# Fitting an antibody to a helix and a strand edge

How can an antibody grip a surface that is partly oily and partly polar? This site, on a ribosomal protein eL8/eL30/eS12/Gadd45 domain-containing protein from the Mycoplasma mycoides group, places a helix beside the edge of a β-strand. A binder has to cover nonpolar side chains while compensating any polar groups it shields from water.

Target sequence: MQKDKLLKAIGMAYTSNNLITGFRLLEEIKLKKVKFVILSSDMGLAQQKKYINKCLSRNIECVFNVLTKQELSKACGKDILVAIGLKDDNFIKLIKSNL

Starting antibody Fv: VH: EVQLVESGGGLVQPGGSLRLSCAASGFKIYPLVMNWVRQAPGKGLEWVGEITFHDGKYTTHYAESVKGRFTISRDDSKNSLYLQMNSLKTEDTAVYYCARLRSSVINNMDPAYRKYPWGQGTTVTVSS VL: DIVMTQTPLSLSVTPGQPASISCKSSQSLLNRRGKNLLNWVLQKPGQSPQRLIYEASNRDSGVPDRFSGSGSGTDFTLKISRVEAEDVGVYYCMQTLGLITFGQGTKLEIK

The predicted pose of the binder on its target:
């Protein structure tokens, strides 16, 4: 795993407005406007199951065992982030290459 | 190491009941589809059933030969799969395997989740 | 249910010679993403089954390249270019498009 490069890639996606976060993420998953989802490994269990259920029903790739809330938040600079979504193929490819 | 281990097999009389367990390690079974497969002595592989996570709840499917008599359940907190077998018949005599047989979009970049393990099996003998 | 038919049911092969196993399904195994959900599984004597080939033609990790899968839709073939003693066992095709079903199995022996 290339964690430093992974977090840098997430940060770049965030600053370029290519990262879907917060309360809108579930709606974007429902509408299938998100192609890849990272869930923090230490987010609340009920919330994590809710995201996983939506990703499964929409056939959207989802990982939940890679990054903590602290790591996600640090990558995006002081925001509290429990989950992120991506829609841009280039950022998805970059992030997957560092997993 | 990714591993499945079955237990609970044994000798039982026709009409009896038995509960099989399958403990997973090296990966989490939630929310993957998990399967039971059996093999009667000298025979081929026969799918018994599966349990899947669909729309927020577990859904099960069974082979016609066991429907109504067998129940698959799981306990995600124990990372374990179960097969409750009731009204057992002599034709249920087999080695029973738990296995992961279907792909998933969940955690699919993790090498552990690219593996499709079978357990070593547990033997059920239904005999008078 | 999708019926899987294997031929032959038994093979006896001289070491170093090729082997070929056919699997036919009662309906197409292509999914909406264009993948054939056909797998090949080997059960060596005294062992649990193990997957060799997935999506008709992809070898699992650690499977020797003398094993190759081909076919699409309803007709599939597993080939072993040069049979070795360790290849002895029963080969099953297995579909995962619908409720899972297996072929009858093909027993491979060395003569």

All structures here are computed rather than measured, so every effect on binding is a prediction. H: and L: mark the antibody's heavy and light chains, and unprefixed residues belong to the target. Numbering is sequential along each chain.

## The helix and the neighboring strand

At the start, CDR-H1 and CDR-H2 rest on the helix carrying Ile52 and Leu56, while CDR-H3 runs along the strand from Glu61 to Phe64.

Round 1: What does H:Y30D do in CDR-H1?

Result: A large predicted loss. H:Tyr30 lies against Lys49 and Ile52, whereas the aspartate variant cannot be placed reliably. A short, charged side chain is probably a poor cover for their hydrocarbon surfaces.

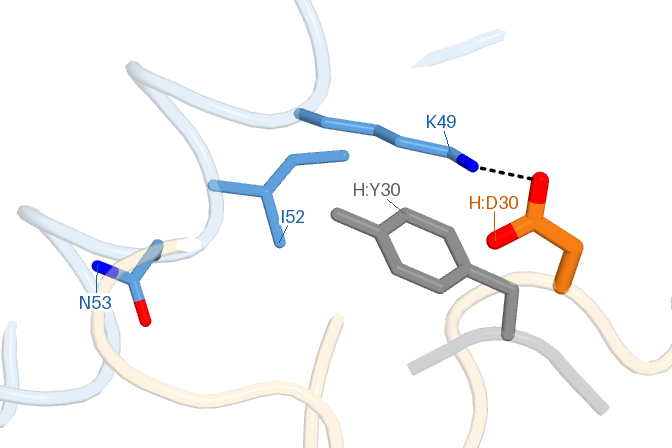
H:Y30D beside Lys49, Ile52 and Asn53, with the old side chain gray, the new one orange and target residues blue. Only one of the repeated predictions is pictured each time, with dashes for its possible hydrogen bonds; some don't hold up in repeat predictions, and the text doesn't count them.

Round 2: How does H:F53L fare in CDR-H2?

Result: The modelled interface improves, making this the running best. Phenylalanine touches Asn53 and Leu56, while leucine keeps only Leu56. Two leucines are a natural nonpolar pairing, but the contacts alone do not explain the gain.

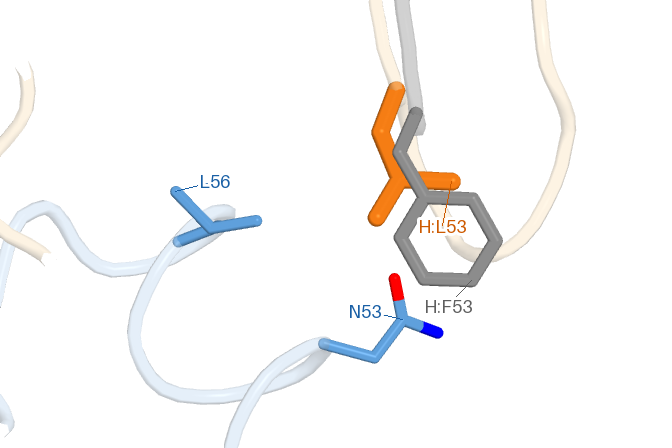
H:F53L near Asn53 and Leu56.

Round 3: What about H:I106M in CDR-H3?

Result: Predicted binding is stronger, and the mutation is kept. Methionine retains isoleucine's contacts with Leu56, Cys62 and Phe64 and adds Ile52 and Cys55. Its flexible chain may fit the hydrophobic patch between helix and strand more fully.

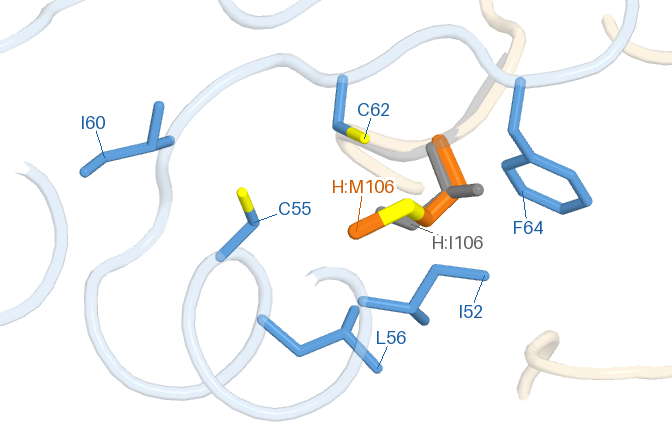
H:I106M among Ile52, Cys55, Leu56, Cys62 and Phe64.

Round 4: What happens when H:Y30F, H:M106T and H:M109P come together?

Result: The modelled interface deteriorates sharply. The old residues touch the helix, the hydrophobic patch, and Lys96 and Leu99, respectively. The variant has no dependable binding geometry, so the blame cannot be divided.

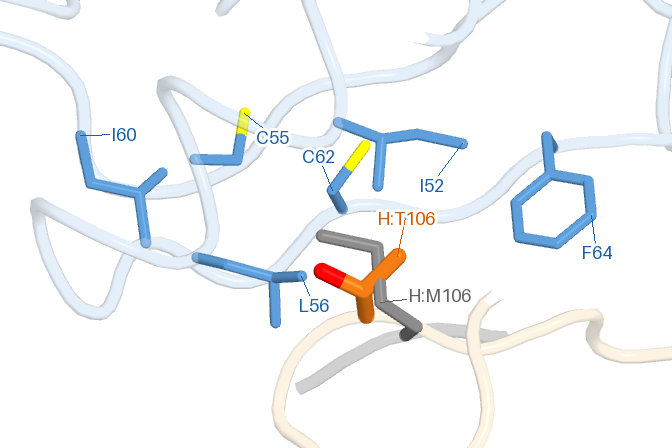
H:M106T with Ile52, Leu56, Cys62 and Phe64.

## The strand edge and the rim

Round 5: What follows from H:Y113E?

Result: Predicted binding is much weaker. H:Tyr113 only grazes Asn65, yet the glutamate variant finds no convincing placement. So faint a contact does not explain this; perhaps the ring supports the shape of CDR-H3.

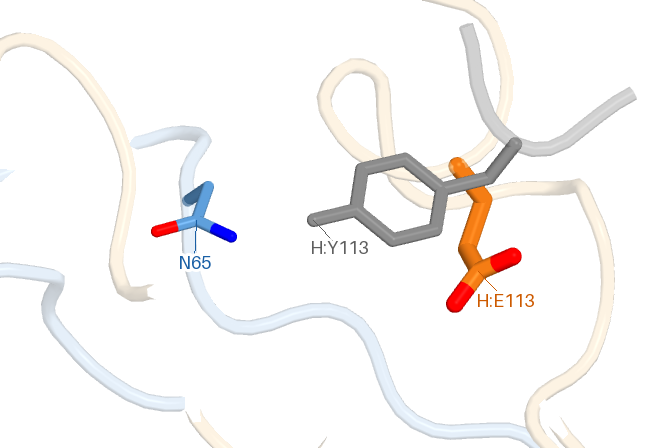
H:Y113E next to Asn65.

Round 6: How do H:Y30F, H:N107V and L:R32E work in combination?

Result: A predicted loss, leaving the running best unchanged. H:Phe30 still meets Lys49 and Ile52, and H:Val107 forms backbone hydrogen bonds with Cys62 and Phe64. L:Glu32 removes a positive charge near the target's Lys32 and bonds to Asn59. These look harmless, but packing shifts elsewhere, with H:Met106 leaving Cys55 and H:Pro31 leaving Phe64. No single cause stands out.

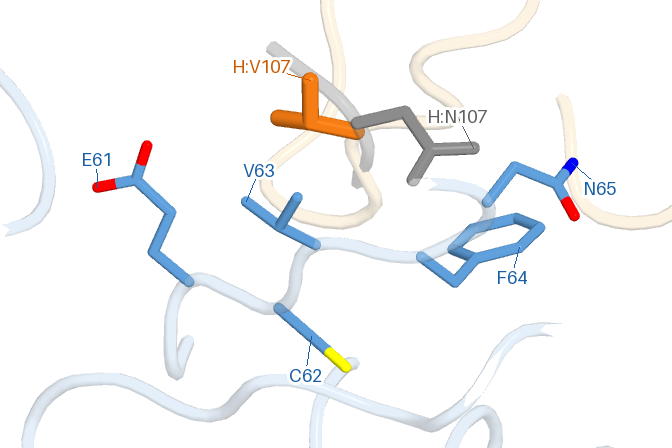
H:N107V along Cys62, Val63, Phe64 and Asn65.

Round 7: What do H:Y30R, H:P31A and H:L53T do together?

Result: The trio is predicted to be strongly deleterious. The outgoing residues cover Lys49, Ile52, Leu56 and Phe64, and their replacements yield no trustworthy pose. Making this face smaller or more polar at several points plausibly undermines its packing.

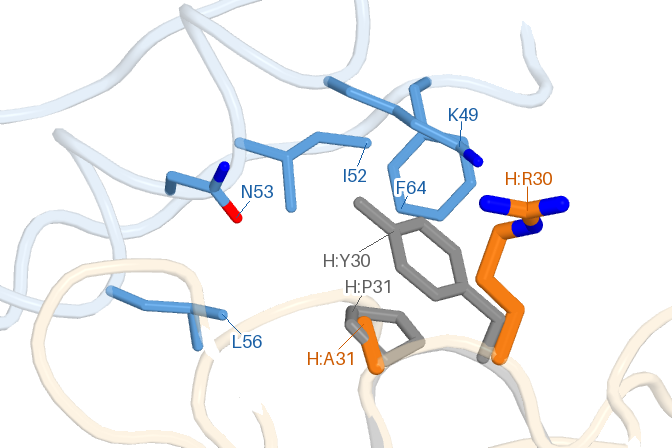
H:Y30R and H:P31A laid onto the earlier design's pose, near Lys49, Ile52 and Leu56.

Round 8: And H:G56A with H:N107D and H:Y113H?

Result: This is expected to be a far weaker binder. H:Gly56 and H:Tyr113 merely brush the target, while H:Asn107 bonds to the strand backbone. Aspartate lacks asparagine's side-chain hydrogen-bond donor, but with the pose uncertain and the mutations combined, that is only one possible cause.

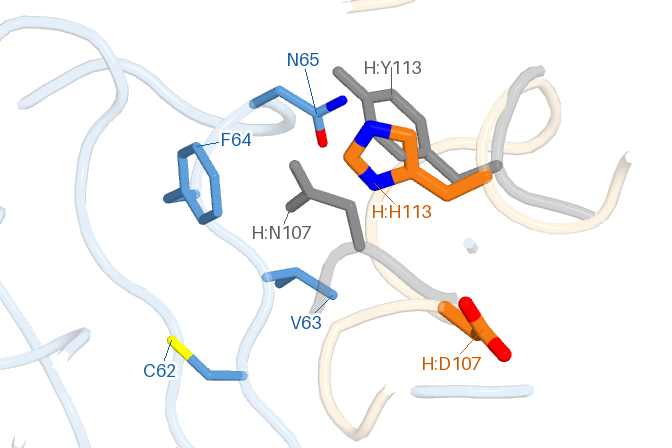
H:N107D and H:Y113H laid onto the earlier design's pose, beside Cys62, Phe64 and Asn65.

Round 9: What does H:N107I do alone?

Result: It is predicted to be neutral and is not kept. Asparagine pairs with the Cys62 backbone and also bonds to that of Phe64. Isoleucine reaches both through its own backbone and leans on Val63, suggesting that strand pairing does not need the side-chain amide.

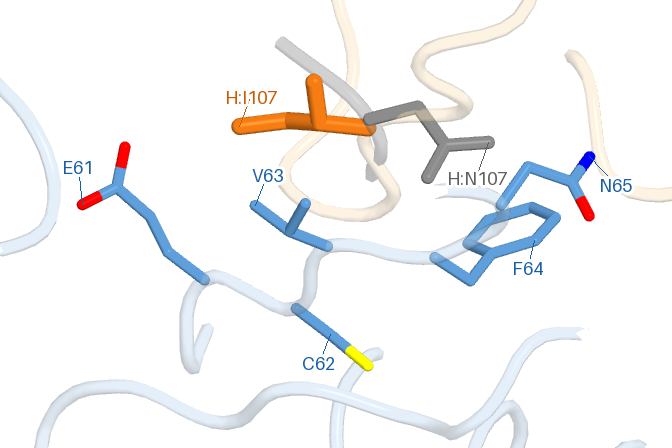
H:N107I against Cys62, Val63 and Phe64.

Round 10: What if H:N107I accompanies H:M106V and L:R32S?

Result: A predicted gain, and all three enter the running best. H:Val106 touches the same residues as methionine, and H:Ile107 pairs with the Cys62 and Phe64 backbones. L:Ser32 makes no lasting contact but removes a likely repulsion with the target's Lys32. Elsewhere, H:Asp55 gains a salt bridge to Lys54, while H:Pro31 leaves Leu56 and Phe64. The credit belongs to the combination.

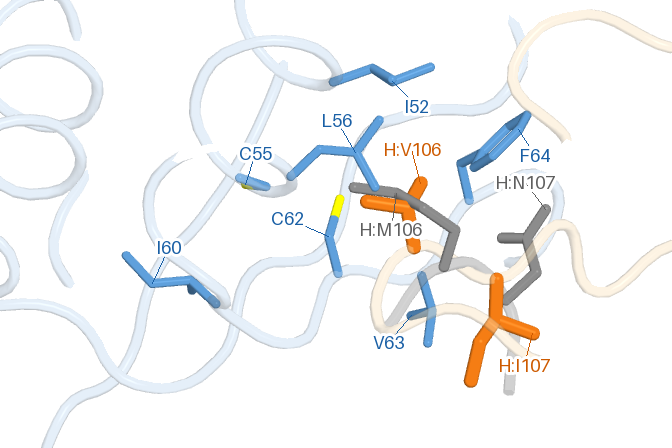
H:M106V and H:N107I with Ile52, Leu56, Cys62 and Phe64.

## The CDR-H3 core and CDR-H2 flank

Round 11: How does the set H:V106T, H:I107V and H:N108S fare?

Result: Predicted binding is far weaker. Backbone pairing survives at H:Val107, and H:Ser108 keeps a hydrogen bond to Asn65 but no longer packs against it. H:Thr106 loses Cys55, and the Lys54 salt bridge disappears. Preserving the strand pairing is apparently not enough.

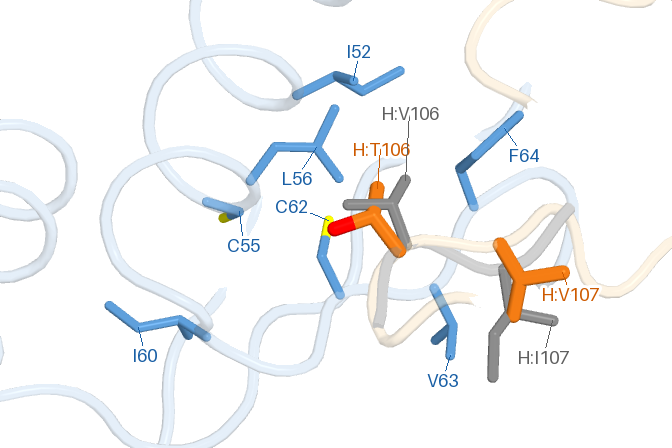
H:V106T and H:I107V near Cys55, Leu56, Cys62 and Phe64.

Round 12: What is the effect of H:N108W?

Result: The modelled interface deteriorates greatly. Asparagine nestles against Phe64 and Asn65 and hydrogen-bonds to the latter. Tryptophan keeps only Phe64, which H:Val106 now loses. The bulky ring seems to sacrifice a polar partner and disturb nearby packing.

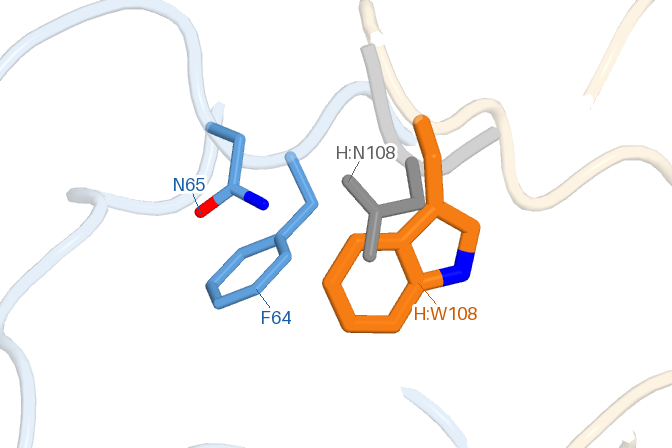
H:N108W beside Phe64 and Asn65.

Round 13: What does H:G56E change?

Result: Predicted binding is about the same, so glycine stays. Glutamate rests on Asn53, which glycine hardly reaches, but H:Asp55 loses Lys54 and Ser57. These changes may cancel, or may simply matter little.

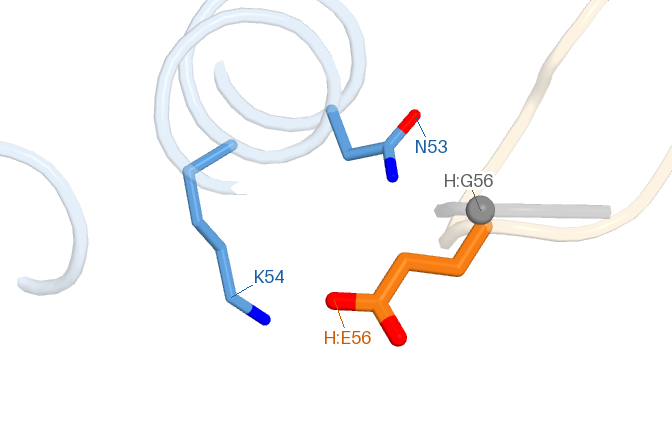
H:G56E near Asn53 and Lys54.

Round 14: What comes of H:V105N, H:I107N and H:Y116D?

Result: A large predicted loss. H:Asn105 gives up valine's contact with Asn59 and bonds to the Ile60 backbone, while H:Asn107 loses backbone-to-backbone pairing with Phe64. H:Val106 leaves Ile52, and the Lys54 salt bridge breaks. Neither H:Tyr116 nor its replacement steadily touches the target, so any effect there is probably indirect. The contributions remain entangled.

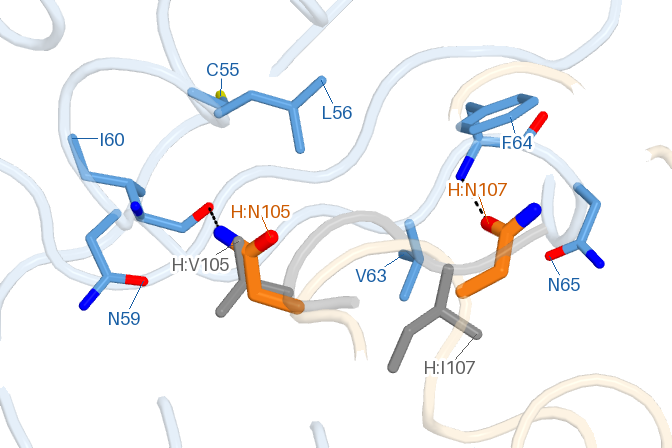
H:V105N and H:I107N with Asn59, Ile60, Phe64 and Asn65.

Round 15: What does H:V106T do by itself?

Result: It is predicted to be highly deleterious. Threonine keeps Ile52, Leu56 and Phe64 but loses Cys55 and Cys62. It has nearly valine's shape, with a hydroxyl in place of a methyl, so the likely cost is burying a polar group in an oily patch. This may also contribute to rounds 4 and 11.

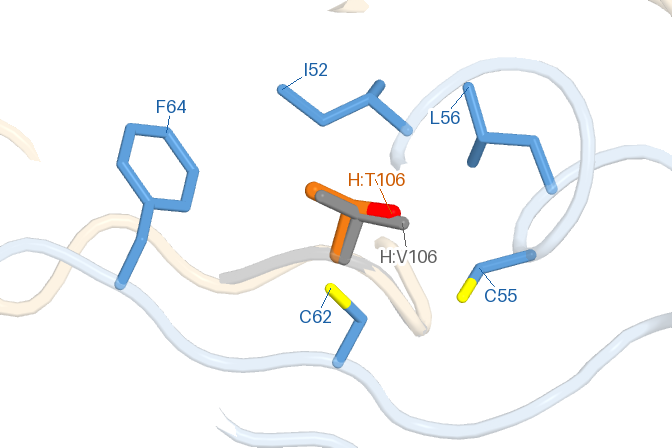
H:V106T among Ile52, Cys55, Leu56, Cys62 and Phe64.

Round 16: How does H:D55T compare with the running best?

Result: The modelled interface holds steady, and aspartate is retained. Threonine still touches Ser57 but cannot form the Lys54 salt bridge. That bridge seems to add little, perhaps because water competes for both charges.

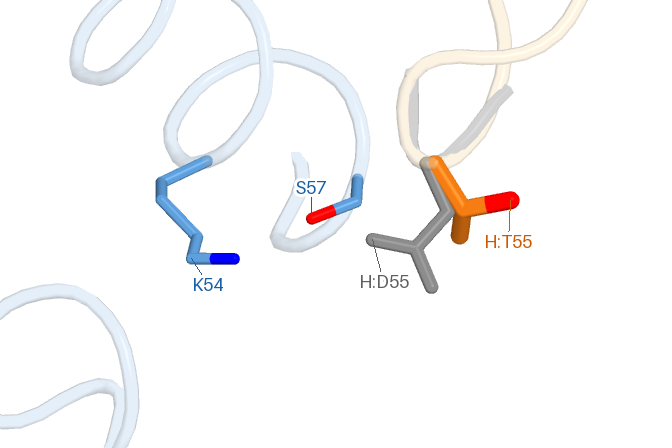
H:D55T beside Lys54 and Ser57.

Round 17: What about H:M109P alone?

Result: The variant is expected to be a much weaker binder. In the running best, methionine contacts Val63, Val66 and Leu99 and shares a backbone hydrogen bond with Phe64. Proline picks up Asn65 but loses Leu99 and that bond, consistent with its short reach and missing backbone NH.

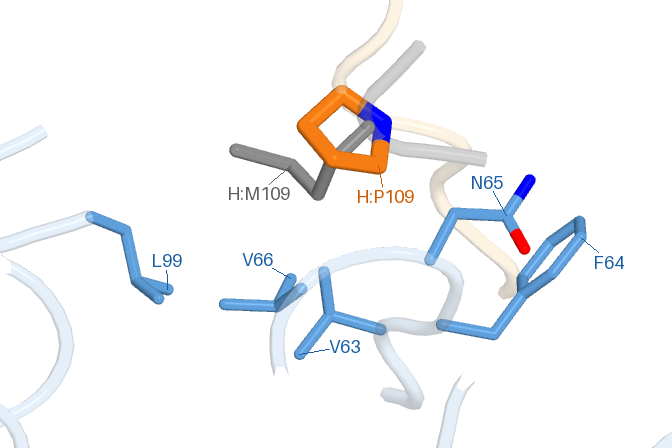
H:M109P with Val63, Phe64, Asn65, Val66 and Leu99.

## The whole interface

The overall best is the round 10 design, which differs from the start by H:F53L, H:I106V, H:N107I and L:R32S. Its predicted binding is far stronger, and its interface is modelled with confidence.

Final sequence: VH: EVQLVESGGGLVQPGGSLRLSCAASGFKIYPLVMNWVRQAPGKGLEWVGEITLHDGKYTTHYAESVKGRFTISRDDSKNSLYLQMNSLKTEDTAVYYCARLRSSVVINMDPAYRKYPWGQGTTVTVSS VL: DIVMTQTPLSLSVTPGQPASISCKSSQSLLNSRGKNLLNWVLQKPGQSPQRLIYEASNRDSGVPDRFSGSGSGTDFTLKISRVEAEDVGVYYCMQTLGLITFGQGTKLEIK

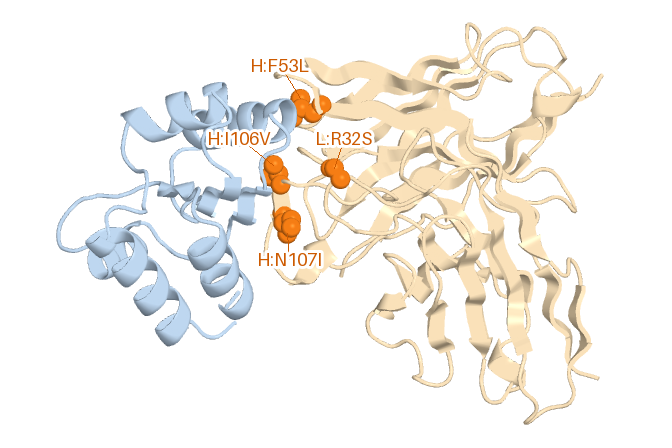
The final complex, with the target pale blue, the binder pale orange and side chains that differ from the start as orange spheres.

The predictions favor a CDR-H3 that pairs its backbone with Cys62 and Phe64, through H:Val105, H:Ile107 and H:Met109. Position H:106 needs a nonpolar side chain, such as valine or methionine, for the patch between helix and strand. H:107 accepts isoleucine or asparagine, H:108 suits an asparagine that bonds to Asn65, and H:109 suits a long hydrophobic residue with a backbone NH.

On the helix, the models prefer tyrosine at H:30 and leucine at H:53, while H:55 and H:56 each tolerate a substitution. Removing the positive charge at L:32 may help, though it is never tested alone. The changes to avoid, by these predictions, are a hydroxyl at H:106, a bulky ring at H:108, proline at H:109, and an acidic residue in place of H:Tyr30 or H:Tyr113.